# Fitting a minibinder to a bacterial DNA repair methyltransferase

A phenylalanine on one of the target's helices offers its ring to a cluster of binder side chains. It belongs to a bacterial methylated-DNA--protein-cysteine methyltransferase, an enzyme that repairs alkylated DNA, and our starting point is a 66-residue minibinder modelled against it.

Target sequence: MGIAEDDGQIAHVFFEKDSPSVGDEDGEAPVLQEAFQQLNAYFQGRLKTFSLPLCLKGTVFQHKVWQATLQCPYGRTTTYKDLAVYINNPKASRAVGLALNKNPLPIFIPCHRVLGRYGDLTGYRGGLALKETLLQWERGKYS

Starting binder: MSAAERIEREARRQPPMYVGILFYVYYIMGRLSDEEFERVLDELEERFRRNRIFRAFARFLRRIRQ

The two are predicted to dock like this:
């Protein structure tokens, strides 16, 4: 379960509290450096869609939610309700929120772009400070 | 609350890479000076010294800044 272990796929340890590896040389792995370069390009506004392989473990419902979230473009937002409609389960807005809270790769799967019906942030696995900041930054790059 | 203070608060609450990303976004938004960038990154590297992914990210950020 490490970033460099799955044929170039990014595993969910990227955002965990503790790294599973020992030694600094793993930090120079090509897949990790590619992830950093794409994150930098994303923050600079040069990259709007990540091309990293994603190794996601989850239920069929979670995968539907995460795949639908990937369709929300840079600088735009959607709602939990709209995602529920998109995956043909229009009464499942709360369940959509729970699936997004389990998103193992925030930013790469852009759950920060999903808001409550009235524009409220509600929650984010990385904390509302980061969610607010990412939204503010993306809006600034489009305005 | 200052941007540096917000980052320090999040460092006590969040896994290292969330904090690292918040830190970098604050810097590119102009909310941290170059001096604060260096000072805060030093503090984060000490706090997260056991997280090799964070250490690699910190090295990456110093490289691209130059």
């Amino acid at each position: 379960m490490g970033i460099a272990e799955d044929d170039g796929q990014i595993a969910h340890v990227f955002f965990e509290k503790d790294s599973p590896s020992v030694g600094d040389e793993d930090g120079e792995a090509p897949v990790l450096q590619e992830a950093f370069q794409q994150l930098n390009a994303y923050f600079q506004g040069r990259l709007k869609t990540f091309s990293l392989p994603l190794c996601l473990k989850g239920t069929v419902f979670q995968h539907k939610v995460w795949q639908a979230t990937l369709q929300c473009p840079y600088g735009r937002t959607t709602t939990y309700k709209d995602l529920a409609v998109y995956i043909n389960n229009p009464k499942a807005s709360r369940a959509v929120g729970l699936a997004l809270n389990k998103n193992p790769l925030p930013i790469f799967i852009p759950c920060h772009r999903v808001l409550g019906r009235y524009g409220d942030l509600t929650g984010y696995r990385g904390g509302l400070a980061l969610k607010e900041t990412l939204l503010q930054w993306e809006r600034g790059k489009y305005s | 609350m200052s941007a540096a203070e917000r980052i320090e608060r999040e460092a006590r609450r969040q896994p290292p890479m969330y904090v690292g990303i918040l830190f970098y976004v604050y810097y590119i938004m102009g909310r941290l000076s170059d001096e604060e960038f260096e000072r805060v990154l030093d503090e984060l590297e000490e706090r997260f010294r056991r997280n090799r992914i964070f250490r690699a990210f910190a090295r990456f950020l110093r490289r691209i800044r130059q």

Every structure and binding outcome here comes from computation, and none has been measured.

That phenylalanine is the target's Phe43. The binder's helix 2 runs past it and also reaches the target's Phe15, Leu130 and Trp137, while binder helix 4 lies across the target's Phe36 and nearby acidic residues. Each step makes substitutions in the template, the best design so far, and is judged against it.

## Step 1: Glutamate in place of Tyr18, aspartate in place of Asn51

Swap in glutamate for Tyr18 and aspartate for Asn51, and the predicted binding is much weaker. In the template, Tyr18 on helix 2 nestles among the target's Phe15, Pro106, Arg125, Gly126 and Leu130, and the loop residue Asn51 hydrogen-bonds to the backbone of target Lys17. The variant has no reliable placement. Burying a charge in that largely nonpolar patch may be costly, but either substitution could be responsible.

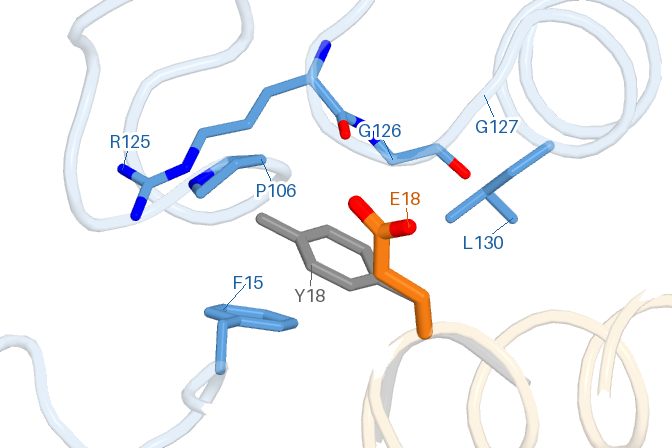
Glutamate in place of Tyr18, overlaid on the template's pose near target Phe15, Pro106 and Leu130, with the old side chain gray, the new one orange and target residues blue. The close-ups each come from a single predicted structure, whose polar contacts are dashed; the discussion ignores those that don't recur across predictions.

## Step 2: Lysine in place of Glu10

The outcome of lysine in place of Glu10 is a large predicted loss of binding. Glu10, on helix 1, only grazes the target's Ala129, yet reversing its charge leaves the binder without a dependable pose. So slight a contact does not explain the result.

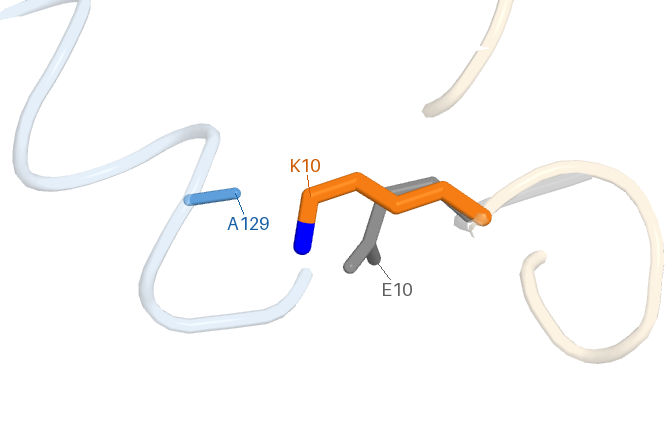
Lysine in place of Glu10, overlaid on the template's pose beside target Ala129.

## Step 3: Leucine in place of Tyr24

Leucine in place of Tyr24 has a marked consequence for the modelled complex: a steep loss. The tyrosine, on helix 2, rests on the target's Phe43 and hydrogen-bonds to its Asn40 and Gln44. Leucine keeps the Phe43 contact but has no hydroxyl, and the hydrogen bonds go. This spot seems to need a polar tip as well as a greasy body.

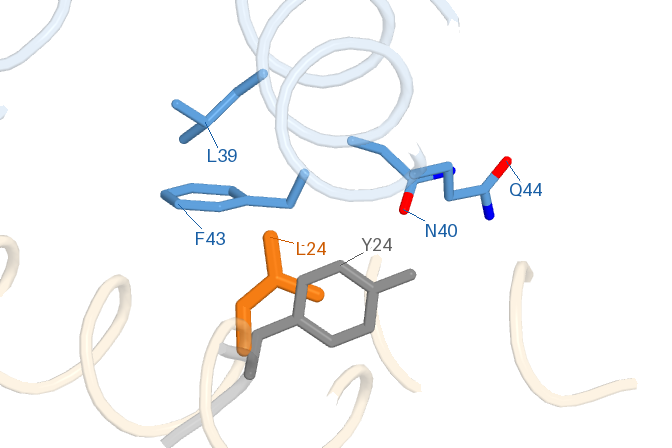
Leucine in place of Tyr24, with target Asn40, Phe43 and Gln44.

## Step 4: Arginine in place of Ile28

Put arginine in place of Ile28 and the binder is predicted to bind more strongly. Isoleucine, late in helix 2, lies against the target's Phe43 and Trp137. Arginine keeps both contacts and adds a hydrogen bond to the Phe43 backbone, although binder Tyr24 gives up its bond to target Gln44. Arginine's long aliphatic stem can cover rings while its tip donates hydrogen bonds, which probably explains the gain. This design becomes the template.

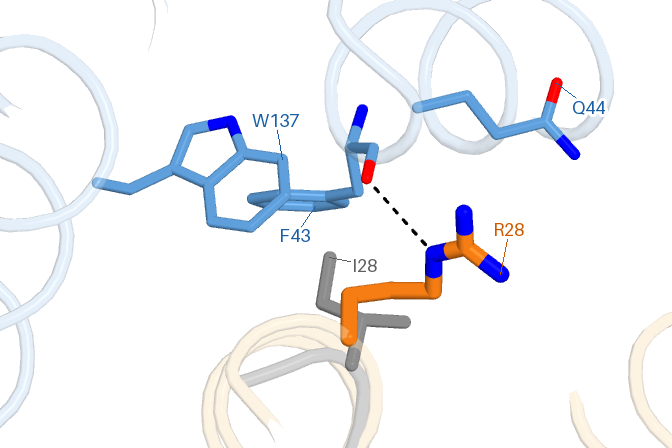
Arginine in place of Ile28, with target Phe43, Gln44 and Trp137.

## Step 5: Arginine in place of Ala56

The result of arginine in place of Ala56 is a sharp fall in predicted binding. Alanine on helix 4 fits against the target's Gly27 and Phe36. Arginine retains only Phe36, and distant contacts slip too, including binder Leu22 against target Thr133. Acidic target residues are close by, but no salt bridge forms, so the long charged side chain may simply fit badly.

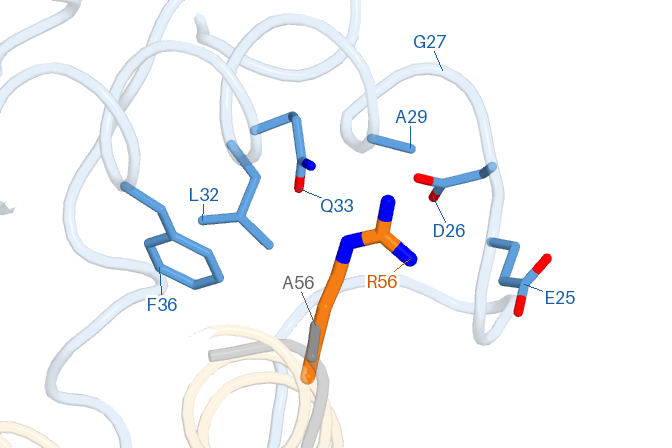
Arginine in place of Ala56, with target Asp26, Gly27 and Phe36.

## Step 6: Isoleucine in place of Pro15

With isoleucine in place of Pro15, the modelled binding weakens. Proline, in the loop before helix 2, touches the target's Lys17. Isoleucine reaches target Phe15 and Glu16 as well, but farther along, binder Tyr24 loses its packing against target Asn40 and binder Arg28 its packing against target Phe43. Proline's rigid backbone may help aim the helix.

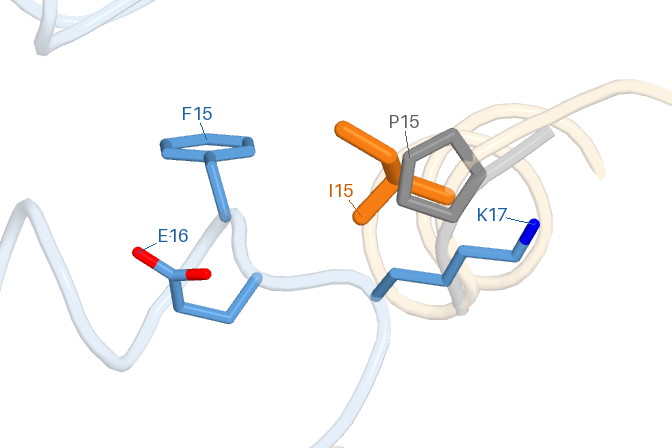
Isoleucine in place of Pro15, with target Phe15, Glu16 and Lys17.

## Step 7: Arginine in place of Pro16

Swap in arginine for Pro16 and the binder ends up far weaker in the prediction. This proline starts helix 2 and leans on the target's Lys17. Arginine merely brushes target Glu16, and binder Tyr18 comes away from target Phe15. Proline suits a helix's first turn, so removing it may loosen this end, and a positive charge near that lysine is unlikely to help.

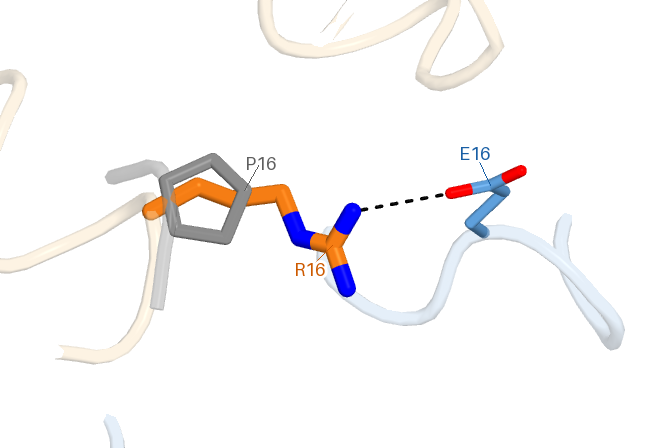
Arginine in place of Pro16 near target Glu16, with the template overlaid on the variant's pose.

## Step 8: Asparagine in place of Tyr18, glutamine in place of Ala56

The outcome of asparagine at 18 and glutamine at 56 is no real change in predicted binding, and the template stays. Asn18 only skims the patch that tyrosine filled, while Gln56 keeps the target's Phe36 and trades its Gly27 for its Glu28. One substitution may offset the other. Still, the ring at 18 is apparently dispensable in this pairing, and position 56 can hold more than alanine. Charge may have mattered more than size in steps 1 and 5.

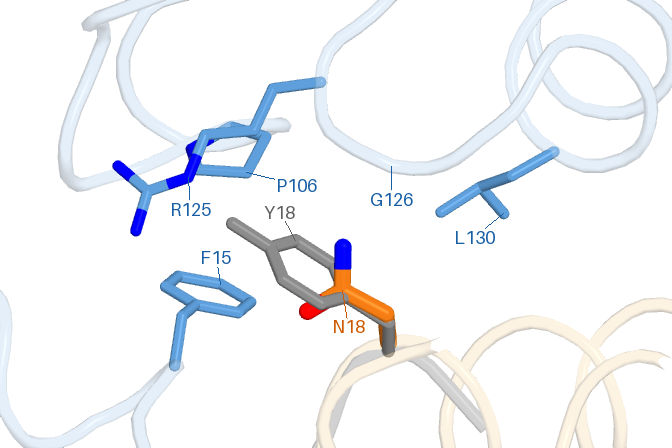
Asparagine in place of Tyr18, with target Phe15, Pro106, Gly126 and Leu130.

## Step 9: Leucine in place of Phe60

Leucine in place of Phe60 brings a heavy loss in modelled binding. The helix 4 phenylalanine spans the target's Phe36, Gln37 and Asn40. Leucine holds on to Phe36 but otherwise meets target Glu28 and Leu32, and the binder shifts, pulling both its prolines off target Lys17. A broad, flat ring seems to seat this helix in a way that leucine cannot.

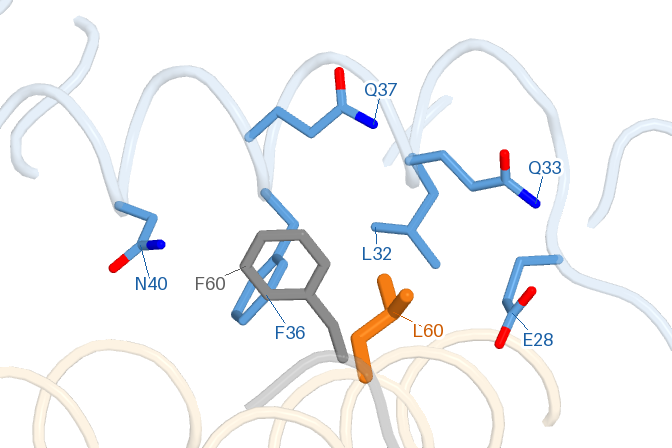
Leucine in place of Phe60, with target Leu32, Phe36, Gln37 and Asn40.

## Step 10: Tyrosine in place of Arg59

Put tyrosine in place of Arg59 and the predicted binding drops a long way. In the template, this helix 4 arginine hydrogen-bonds to the backbone of the target's Asp26, in an acidic loop. Tyrosine finds no lasting partner, and the binder slides into a different pose. A flexible, positive side chain is probably the better match for that loop.

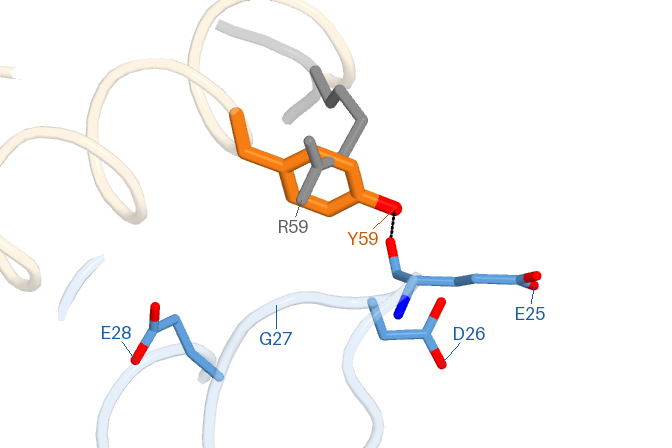
Tyrosine in place of Arg59, with target Glu25, Asp26, Gly27 and Glu28.

## Step 11: Arginine in place of Ile21

The outcome of arginine in place of Ile21 is a severe predicted loss of binding. This helix 2 isoleucine sits among the target's Phe15, Leu39, Phe43 and Ile107, and with arginine there the complex cannot be placed with confidence. These neighbors are all hydrophobic, so a buried charge likely has nothing to compensate it.

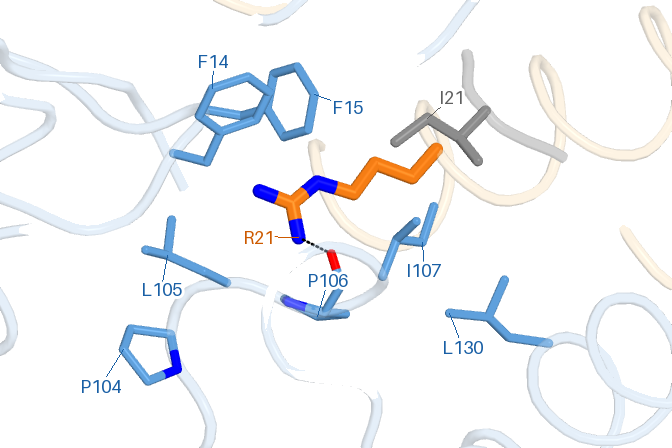
Arginine in place of Ile21, with target Phe15, Pro106, Ile107 and Leu130.

## Step 12: Valine in place of Ile7, isoleucine in place of Arg28

Valine at 7, together with a return to isoleucine at 28, means a loss for the modelled complex. Position 7, on helix 1, has no consistent contact with the target before or after. Ile28 still touches the target's Phe43, but the backbone hydrogen bond and the contact with target Trp137 are gone. Step 4 makes position 28 the likelier cause, though valine could contribute.

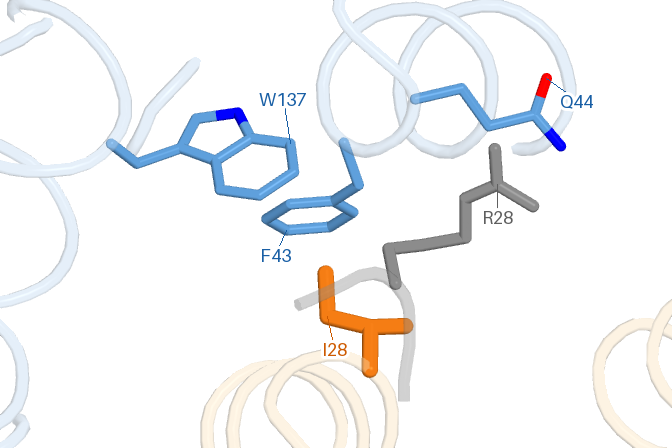
Isoleucine in place of Arg28, with target Phe43, Gln44 and Trp137.

## Step 13: Leucine in place of Arg28

Swap in leucine for Arg28 and the binder is expected to be weaker. Leucine covers the target's Phe43 and Trp137, as arginine does, but cannot hydrogen-bond to the Phe43 backbone. With both leucine and isoleucine falling short, arginine's polar tip looks like the useful difference.

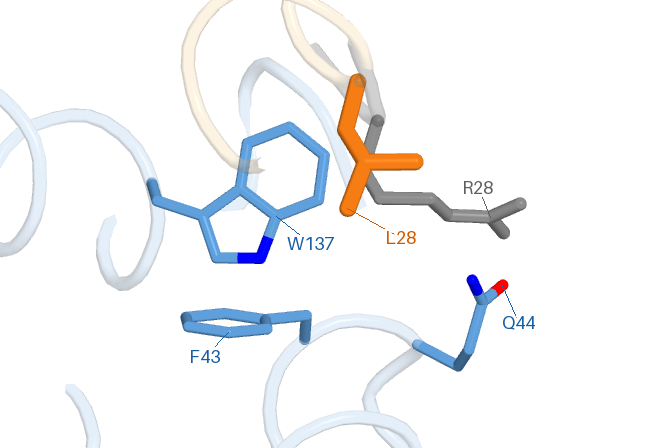
Leucine in place of Arg28, with target Phe43, Gln44 and Trp137.

## Step 14: Alanine in place of Val25, tyrosine in place of Phe57

The result of alanine at 25 and tyrosine at 57 is a gain in predicted binding, and this design becomes the template. Val25, on helix 2, touches the target's Phe43, Thr133 and Trp137, whereas alanine touches only Phe43. On helix 4, Tyr57 rests against target Phe36 just as phenylalanine did. The contacts do not explain the gain. Alanine favors helices and may ease a tight fit, but neither substitution is tested alone.

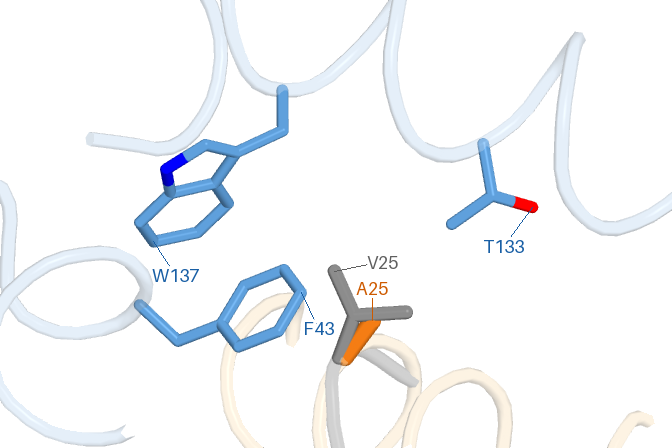
Alanine in place of Val25, with target Phe43, Thr133 and Trp137.

## Step 15: Isoleucine in place of Pro15, lysine in place of Phe60

Isoleucine at 15 with lysine at 60 produces a large loss in computed binding. In the template, Pro15 meets the target's Lys17 and Phe60 covers its Phe36, Gln37 and Asn40. The variant yields no trustworthy pose. Each position has already proved sensitive alone, so both may contribute.

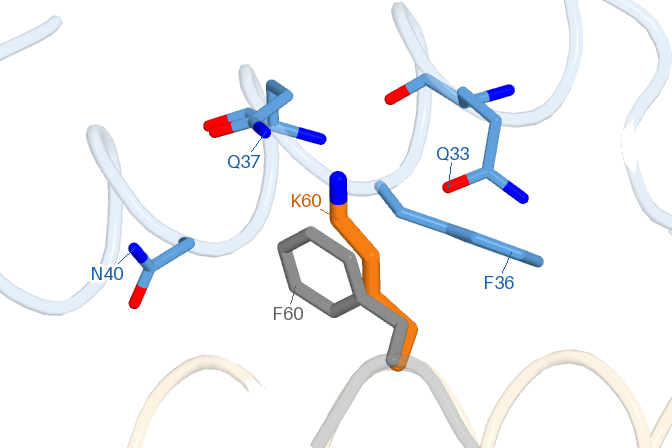
Lysine in place of Phe60, overlaid on the template's pose by target Phe36, Gln37 and Asn40.

## Step 16: Leucine in place of Ala25, arginine in place of Tyr26

Put leucine at 25 and arginine at 26, and the modelled binder ends up much weaker. Where alanine touched the target's Phe43, leucine instead meets its Thr133, Leu134 and Trp137. Next door on helix 2, Tyr26 lay against target Thr133, which arginine hardly reaches. The whole binder moves. Crowding at 25 would fit step 14, but losing the tyrosine could matter as much.

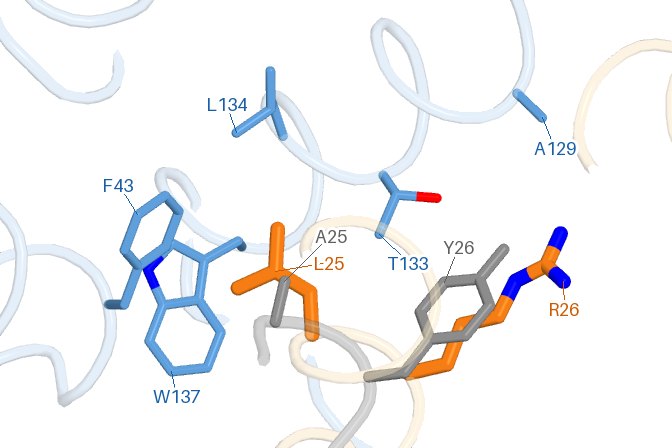
Leucine in place of Ala25 and arginine in place of Tyr26, with target Phe43, Thr133, Leu134 and Trp137.

## Step 17: Glutamate in place of Gln14, glutamine in place of Phe60

The outcome of glutamate at 14 and glutamine at 60 is a major predicted loss of binding, with no credible pose. The loop residue Gln14 makes only glancing contact with the target's Arg125, Gly126 and Gly127, while Phe60 lies firmly on its Phe36, Gln37 and Asn40. Given step 9, the missing ring is the likelier cause, though the new charge may play a part.

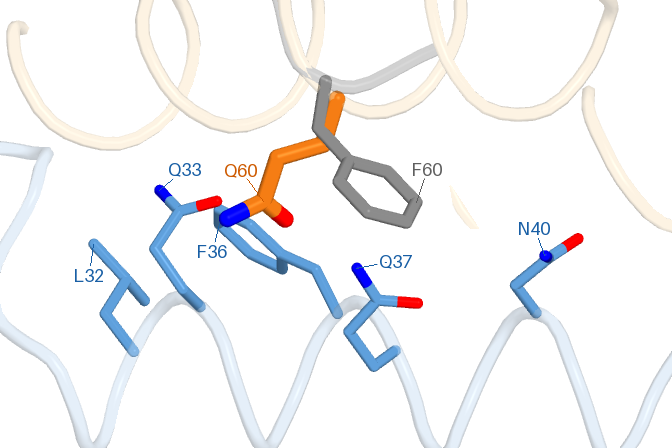
Glutamine in place of Phe60, overlaid on the template's pose by target Phe36, Gln37 and Asn40.

## The best design

The template from step 14 is the best overall. It carries Ala25, Arg28 and Tyr57, has a confidently modelled interface, and is predicted to bind far better than the starting binder.

Final binder: MSAAERIEREARRQPPMYVGILFYAYYRMGRLSDEEFERVLDELEERFRRNRIFRAYARFLRRIRQ

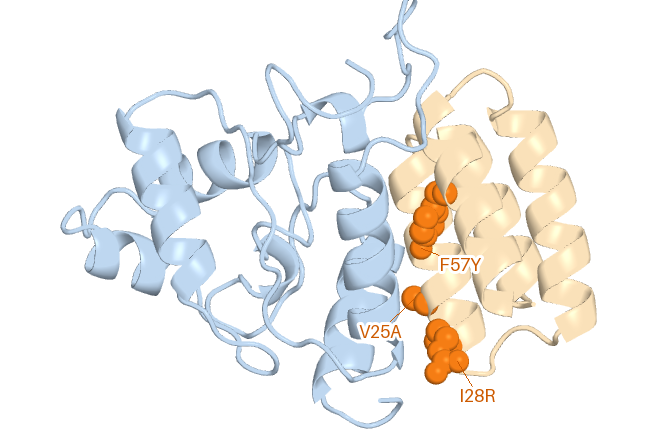
The whole final complex, with the target pale blue, the binder pale orange and the side chains that differ from the start as orange spheres.

## What this target wants

Around the target's Phe43, the predictions favor a hydrophobic center with a hydrogen-bonding rim. On binder helix 2, that means nonpolar Ile21 in the middle, Tyr24 reaching target Asn40, and Arg28 lying on target Trp137 while bonding to the Phe43 backbone. A small residue at 25 appears to suit, though alanine's gain is shared with Tyr57.

On binder helix 4, they favor an aromatic ring at 60 over the target's Phe36, arginine at 59 facing the acidic loop, and an uncharged residue at 56. They also favor keeping the binder's Pro15, Pro16 and Glu10, modest as their contacts are. Tyr18 makes broad contact but may be replaceable by a neutral residue.

The binder substitutions to avoid, by these predictions, are arginine at 21 or 56, purely nonpolar side chains at 24 or 28, and anything that removes the ring at 60.